User: My target is the Bacillota nucleoid-associated protein FH758_14760: MLENLGNMGQIMSQMQKIQQEIEALNVEVSSPDGVVKVVMNGKQDLVSVSLDQEAIKNIEVAQLESSLTSALNQAKDRSRAAVKDKLSQATGLDVNGMMNMFG

My starting design is an 88-residue minibinder: SPEEEEEEEGKAFLLLLFFYFFEKRHPELFPDDPDFIETVFRLVEARDVDGLYAILADVRARAAARGLEERMEGEFDAMQEAIDEFDQ

The two are predicted to dock like this:
Amino acid sequence: MLENLGNMGQIMSQMQKIQQEIEALNVEVSSPDGVVKVVMNGKQDLVSVSLDQEAIKNIEVAQLESSLTSALNQAKDRSRAAVKDKLSQATGLDVNGMMNMFG
Amino acid sequence: SPEEEEEEEGKAFLLLLFFYFFEKRHPELFPDDPDFIETVFRLVEARDVDGLYAILADVRARAAARGLEERMEGEFDAMQEAIDEFDQ
């Protein structure tokens, strides 16, 4: 039944490759107002957060906090979607219901 | 059938992949278990579903001993579901 799974060495190599591919995934999201830009990788680590210097001079702190929250949440959602696509491609399965593995 | 075999291989691989990711993310739970993923692989290869549930229960217990079980609940749910799908 599992004859085509491969040997342990092959499986370990495939899992390491997928881990590396997930870590190399970057998503870039801007807040709707364009003030905040977030880059996040497939492990949901923040790679960078950038603010538009001129825009922040003219907005309230609450506005900036809202833009940050929006950009971070959207980056998390897009990172999860990219990982889901990678896993579905690697397994041939619809993994949507099991994405809790990644937060 | 070839289609069923491919689906079964995918389920086995996904199960292994989740245990692999969990060990890599939480190495502190595996200080004296250098063959953990090989153990999971052999259980999958033998289709030892009871063994797979038992190893998940052991990992939960390791997390609980450190007060981390609730923080990792989403990961455990995903690993549980992967075993459930493999068992079908």

How does it sit?

Expert: All structures and outcomes here are computed predictions, not measurements. The binder's first helix lays Phe13, Leu14, Leu17, Phe18, Tyr20 and Phe21 across a greasy, methionine-rich surface. Helix 2 meets target Met8, Ile11 and Met12, while helix 4 covers target Met98 and Met101.

User: Leu14 touches target Leu93 and Val95, Tyr20 and Phe21 flank target Gln19, and Ala12 has no steady partner. Will the target be bound less tightly after Ala12→Gly/Leu14→Arg/Tyr20→His/Phe21→Lys?

Expert: Yes, far less tightly, by prediction. No reliable pose emerges. Putting two charges against nonpolar patches is a plausible cause.

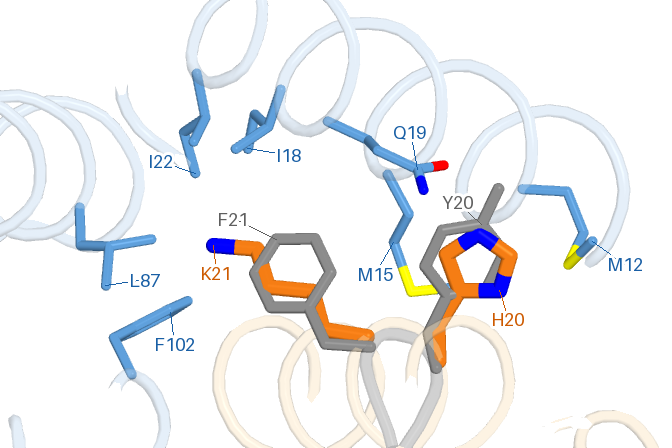
Tyr20→His/Phe21→Lys overlaid on the earlier pose near target Met15, Gln19 and Phe102, with old side chains gray, new ones orange and target residues blue. Here and below, any dashes link polar atoms that lie close in one sampled model; the discussion ignores those that don't recur across predictions.

User: Phe41 rests on target Met8 and Ile11, while Leu16, Gly74 and Ala82 only graze the target. Is binding impaired by Leu16→Ala/Phe41→Tyr/Gly74→Glu/Ala82→Leu?

Expert: Yes, predicted binding is impaired. Tyr41 adds target Leu2 and Leu5, but binder Phe13, Leu14 and Phe18 each lose a partner, which may outweigh that.

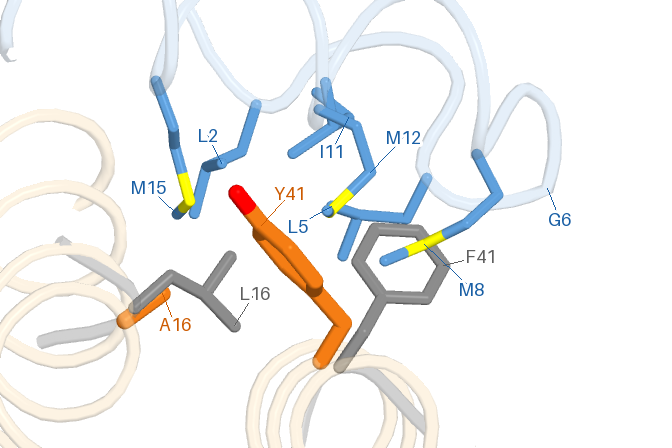
Phe41→Tyr/Leu16→Ala near target Leu2, Met8 and Met15.

User: Glu75 lies against target Met101. Would Phe41→Tyr/Glu75→Gln tighten or loosen the grip?

Expert: Neither, the prediction suggests, so the starting design stays. Gln75 keeps that contact and Tyr41 adds target Leu2, perhaps offsetting binder Arg25's lost hydrogen bond.

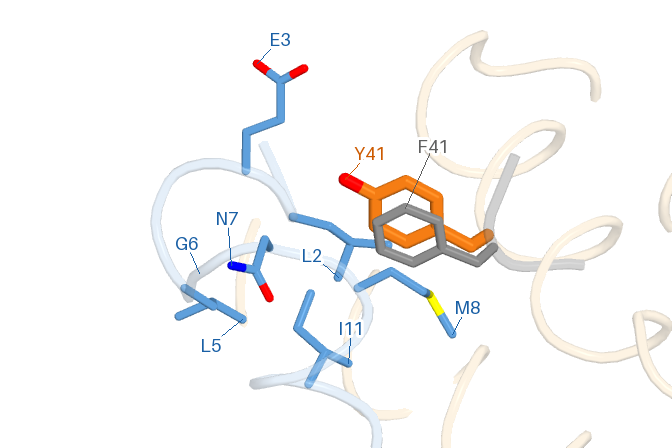
Phe41→Tyr near target Leu2, Met8 and Ile11.

User: Phe18 nestles among target Met98, Met101 and Phe102, and Gly10 skims target Leu93. Does the binder bind better with Gly10→Ala/Phe18→Lys?

Expert: No, it is predicted to bind worse. Ala10 meets target Leu93, but Lys18 only brushes target Met101. That oily cluster probably suits a charge poorly.

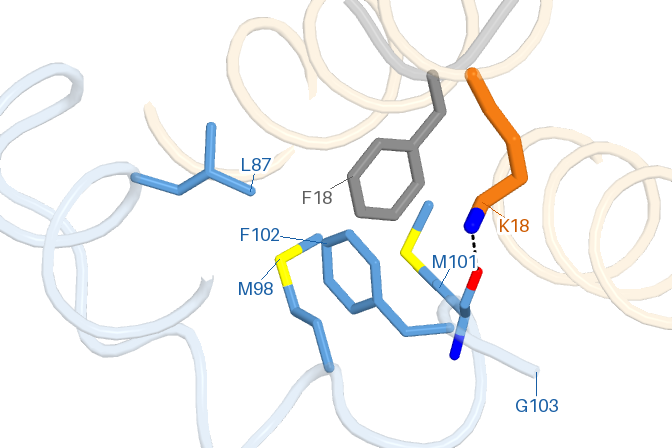
Phe18→Lys near target Met98, Met101 and Phe102.

User: Would you expect Glu9→Ala/Leu16→Pro/Phe18→Leu/Met72→Leu to help engagement? Of these residues, only Phe18 makes substantial target contact.

Expert: No, it should greatly hinder engagement. Leu18 retains only target Met98. Proline may distort helix 1, though its effect isn't isolated.

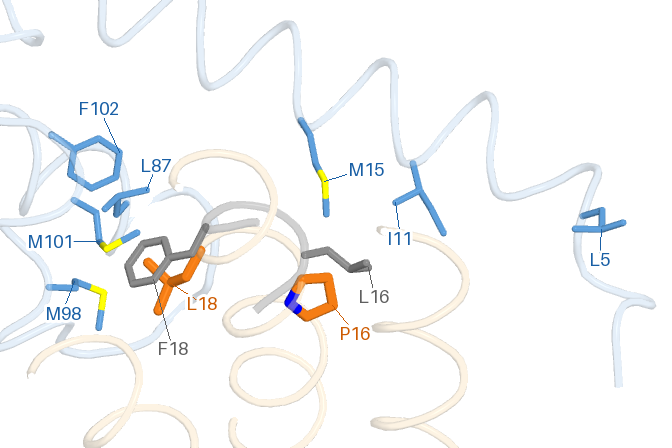
Phe18→Leu/Leu16→Pro near target Met15, Met98 and Phe102.

User: Phe13 covers target Ile11, Gln14, Met15 and Ile18, Phe21 reaches target Ile22, and Ile37 and Ala78 touch target methionines. Will the target be bound less tightly after Phe13→His/Phe21→Thr/Ile37→Met/Ala78→His?

Expert: Yes, much less tightly in the model. His13 touches target Leu5 instead, and Thr21 hydrogen-bonds to target Gln19 but misses Ile22. Lost hydrophobic coverage probably contributes.

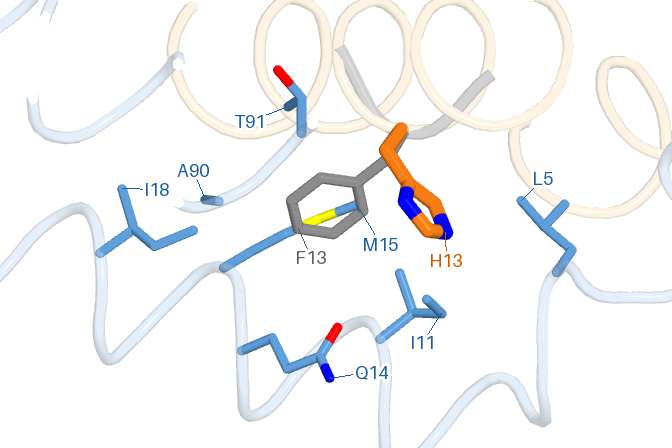
Phe13→His near target Leu5, Ile11 and Met15.

User: Arg25 hydrogen-bonds to target Met101's backbone, while Glu7 and Glu8 make little contact. Is binding impaired by Glu7→Arg/Glu8→Ser/Phe13→Leu/Arg25→Leu?

Expert: Yes, predicted binding is severely impaired. Ser8 meets target Met1, but Leu13 trades the ring's partners for target Thr91, and Leu25 cannot make arginine's hydrogen bond. Either loss could matter.

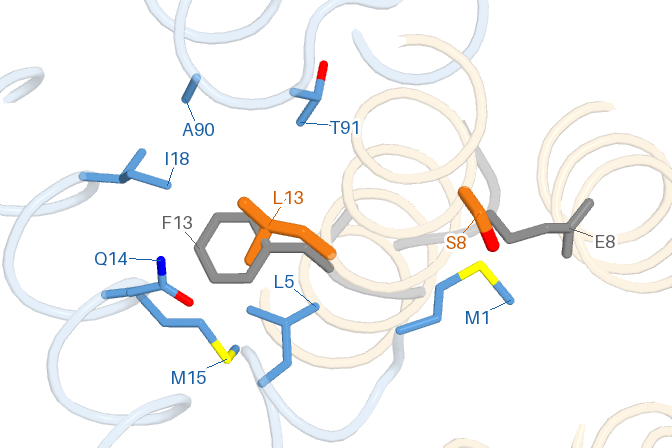
Phe13→Leu/Glu8→Ser near target Met1, Met15 and Thr91.

User: Met79 shares target Met101 with Phe18, Glu45 grazes target Leu2, and Tyr53 has no steady partner. Would Phe18→Leu/Glu45→Arg/Tyr53→Arg/Met79→Leu tighten or loosen the grip?

Expert: Tighten it, by prediction, so this becomes the working design. Both leucines keep their predecessors' partners, Arg45 hydrogen-bonds to target Gly6's backbone, and binder Ala82 settles on target Met98. The new bond may help, but no single mutation can be credited.

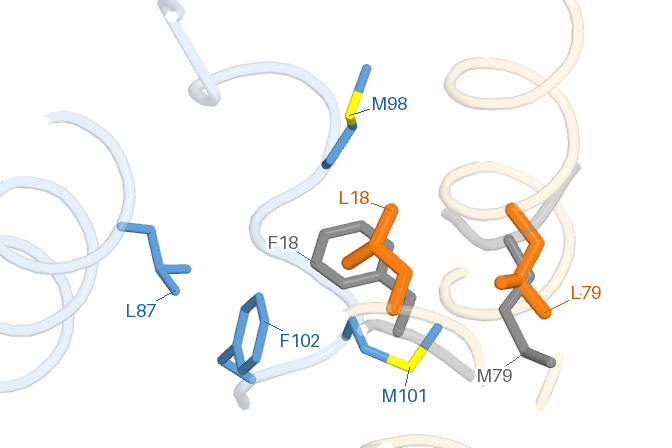
Phe18→Leu/Met79→Leu near target Met98, Met101 and Phe102.

User: Here Phe21 touches target Gln19, Ile22 and Phe102, and Glu75 touches target Met101. Does the binder bind better with Phe21→Leu/Glu75→His?

Expert: No, predicted binding is about the same, and neither mutation is kept. His75 shifts to target Phe102. Leu21 holds the ring's partners, suggesting that nonpolar bulk suffices there.

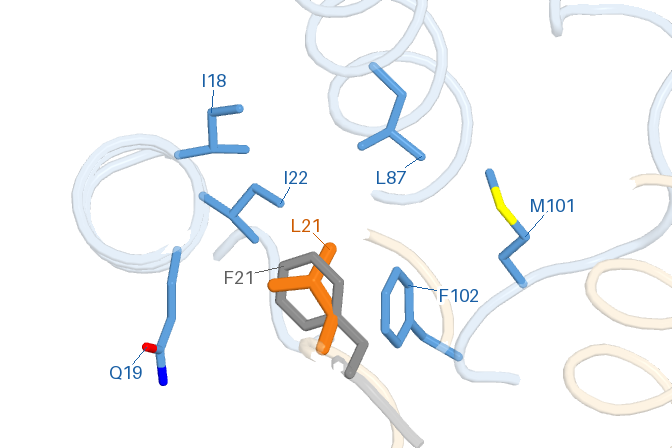
Phe21→Leu near target Gln19, Ile22 and Phe102.

User: Leu14 sits among target Thr91, Leu93, Val95 and Met98, Glu9 hydrogen-bonds to target Asn4, and Glu7 and Lys24 are peripheral. Would you expect Glu7→Gln/Glu9→Arg/Leu14→Phe/Lys24→Leu to help?

Expert: No, modelled engagement seems unaffected, so the working design stands. Arg9 loses the hydrogen bond, while Leu24 meets target Gln19. Phe14 keeps leucine's partners, so that patch apparently tolerates a larger hydrophobe.

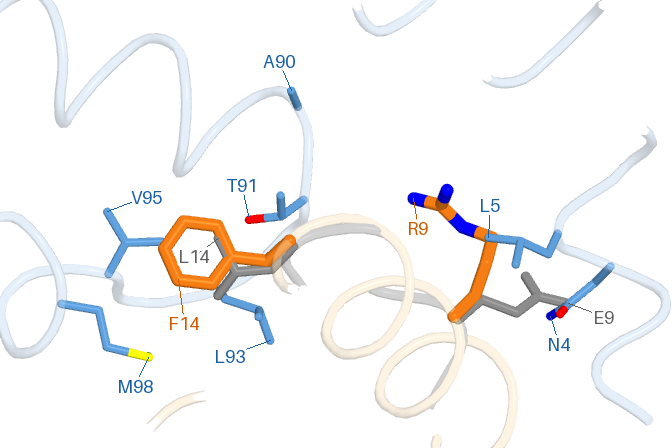
Leu14→Phe/Glu9→Arg near target Asn4, Leu93 and Val95.

User: With Leu14 in that patch and Glu75 on target Met101, will the target be bound less tightly after Leu14→Asp/Glu75→Gln?

Expert: Yes, less tightly, as computed. Asp14 loses target Thr91 and Val95. Gln75 keeps its contact and appeared in an earlier neutral design, so the carboxylate among nonpolar groups is the likelier cause.

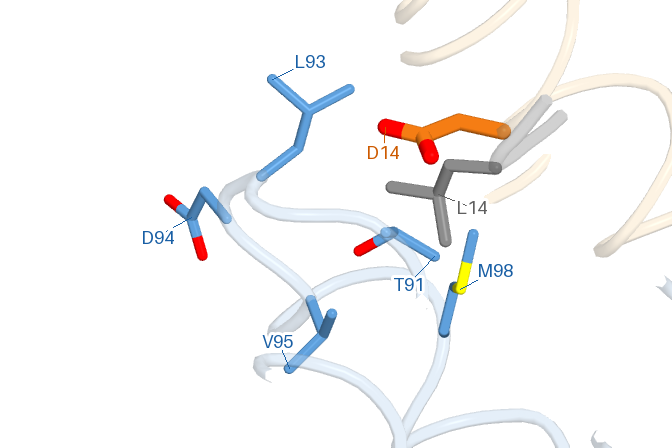
Leu14→Asp near target Thr91, Leu93 and Val95.

User: Leu17 lies on target Met15 and Ile18, Leu18 and Phe22 share target Met101, and Arg45 bonds to target Gly6. Is binding impaired by Leu17→Phe/Leu18→Val/Phe22→Leu/Arg45→Ser?

Expert: Yes, heavily, in the prediction. Phe17 reaches further, to target Ile22, Leu87 and Phe102, but Val18 loses target Phe102 and Ser45 loses the bond. The bigger ring may also displace binder Phe21 from target Ile22.

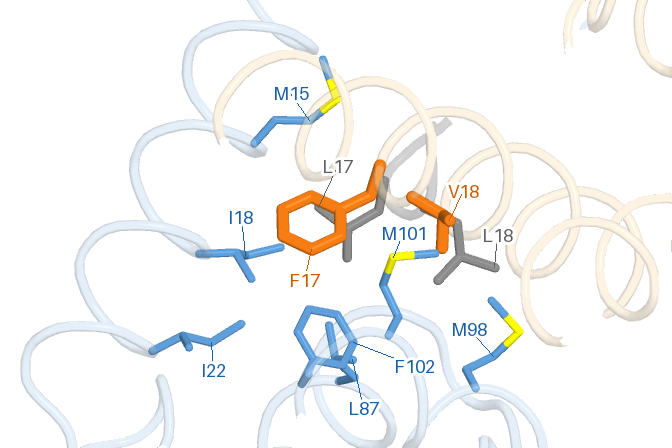
Leu17→Phe/Leu18→Val near target Ile18, Ile22 and Phe102.

User: Phe21 leans on target Ile22 and Phe102, and Gly74 skims target Asn100. Would Phe21→Asp/Gly74→Glu tighten or loosen the grip?

Expert: Loosen it, according to the model. Asp21 gains a hydrogen bond to target Gln19 and a salt bridge to target Lys43, which apparently cannot replace the nonpolar packing. Glu74 finds no steady partner.

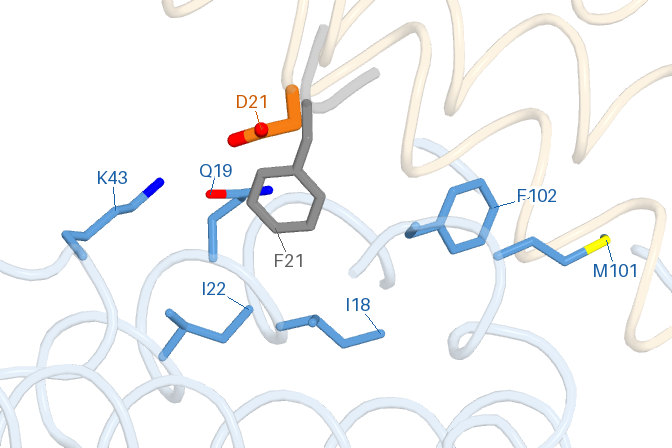
Phe21→Asp near target Gln19, Ile22 and Lys43.

User: Phe41 touches target Asn7, Met8 and Ile11, and Glu81 touches target Gly97 and Met98. Does the binder bind better with Phe41→Tyr/Glu81→Thr?

Expert: Yes, it is predicted to bind better, and this becomes the working design. Tyr41 keeps the packing and hydrogen-bonds to the backbone of target Gly6 and Met8, while Thr81 retains target Met98. Binder Glu9 and Arg45 gain backbone bonds too. This network may explain the gain, as Tyr41 lacked those bonds in the earlier designs that didn't improve, but its role isn't isolated.

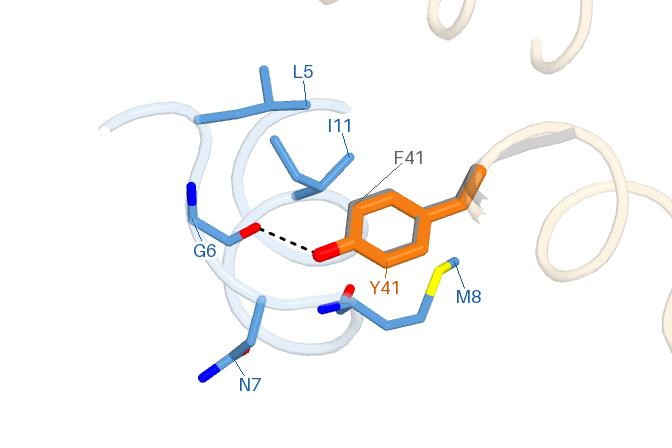
Phe41→Tyr near target Gly6, Asn7 and Met8.

User: Phe13 and Phe21 still cover the target helix from Ile11 to Ile22. Would you expect Phe13→Met/Phe21→Gln to help?

Expert: No, it should hinder engagement. Met13 keeps target Gln14 and adds Thr91 but leaves the nonpolar partners, and Gln21 makes only glancing contact. Both probably cover that helix less well.

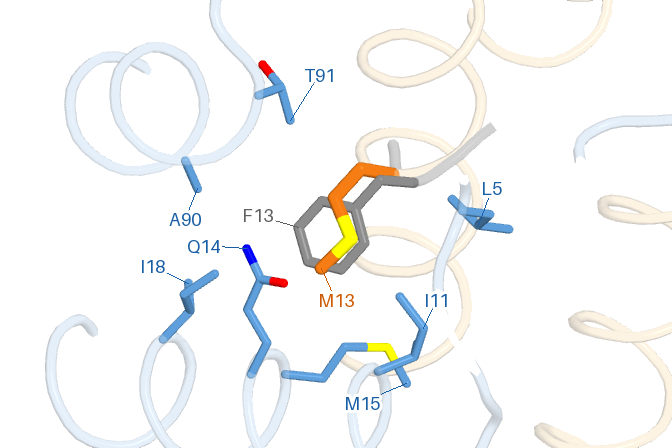
Phe13→Met near target Gln14, Met15 and Thr91.

User: Leu17 spans target Met15 and Ile18, and Ala82 brushes target Met98. Will the target be bound less tightly after Leu17→Val/Ala82→Met?

Expert: Yes, weaker binding is predicted. Val17 loses target Ile18, presumably being too short, and Met82 makes no lasting contact.

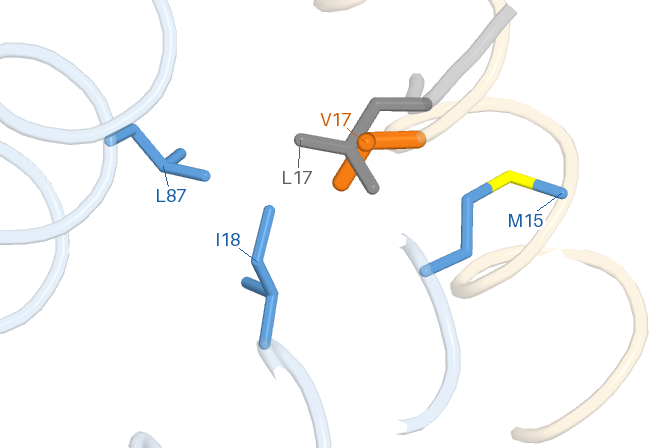
Leu17→Val near target Met15, Ile18 and Leu87.

User: Glu8 grazes target Leu2, and Leu14 fills the patch around target Leu93. Is binding impaired by Glu8→Thr/Leu14→Gln?

Expert: Yes, modelled binding is impaired. Thr8 still only grazes. Gln14 hydrogen-bonds to target Asp94's backbone but keeps only Met98 from that patch, likely a poor exchange.

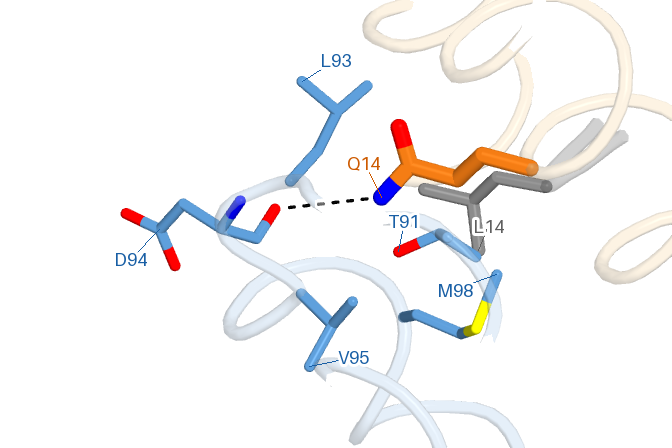
Leu14→Gln near target Leu93, Asp94 and Met98.

User: Which design comes out best?

Expert: The one carrying Phe18→Leu/Phe41→Tyr/Glu45→Arg/Tyr53→Arg/Met79→Leu/Glu81→Thr, which has a confidently modelled interface and is predicted to bind far better than the start: SPEEEEEEEGKAFLLLLLFYFFEKRHPELFPDDPDFIETVYRLVRARDVDGLRAILADVRARAAARGLEERMEGEFDALQTAIDEFDQ

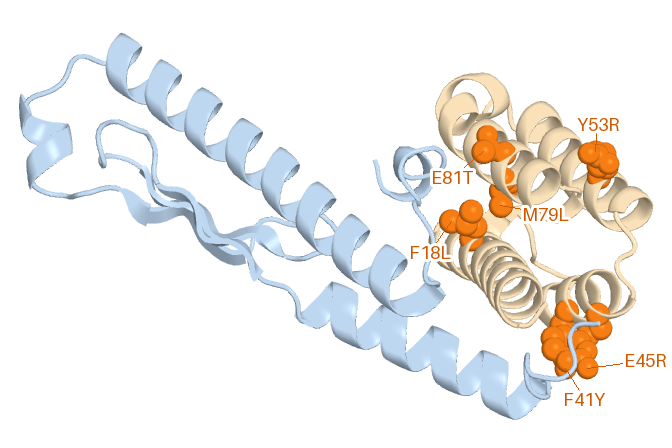
The whole final complex, with the target pale blue, the binder pale orange and the mutated side chains as orange spheres.

User: What does this target want from a binder?

Expert: The predictions favor a hydrophobic face on helix 1: phenylalanine at 13, leucine at 17, and leucine or phenylalanine at 14, 18 and 21. The best design also keeps Tyr20 bonded to target Gln19 and helix 4 over target Met98 and Met101. At the edge, the predictions favor Glu9, Tyr41 and Arg45 hydrogen-bonding to the backbone of the target's N-terminal loop.

They disfavor charged or polar residues at binder positions 14, 18 and 21, even when new polar bonds form, along with replacing Phe13, resizing Leu17 or putting proline in helix 1. Because the mutations come in groups, each of these preferences remains an inference.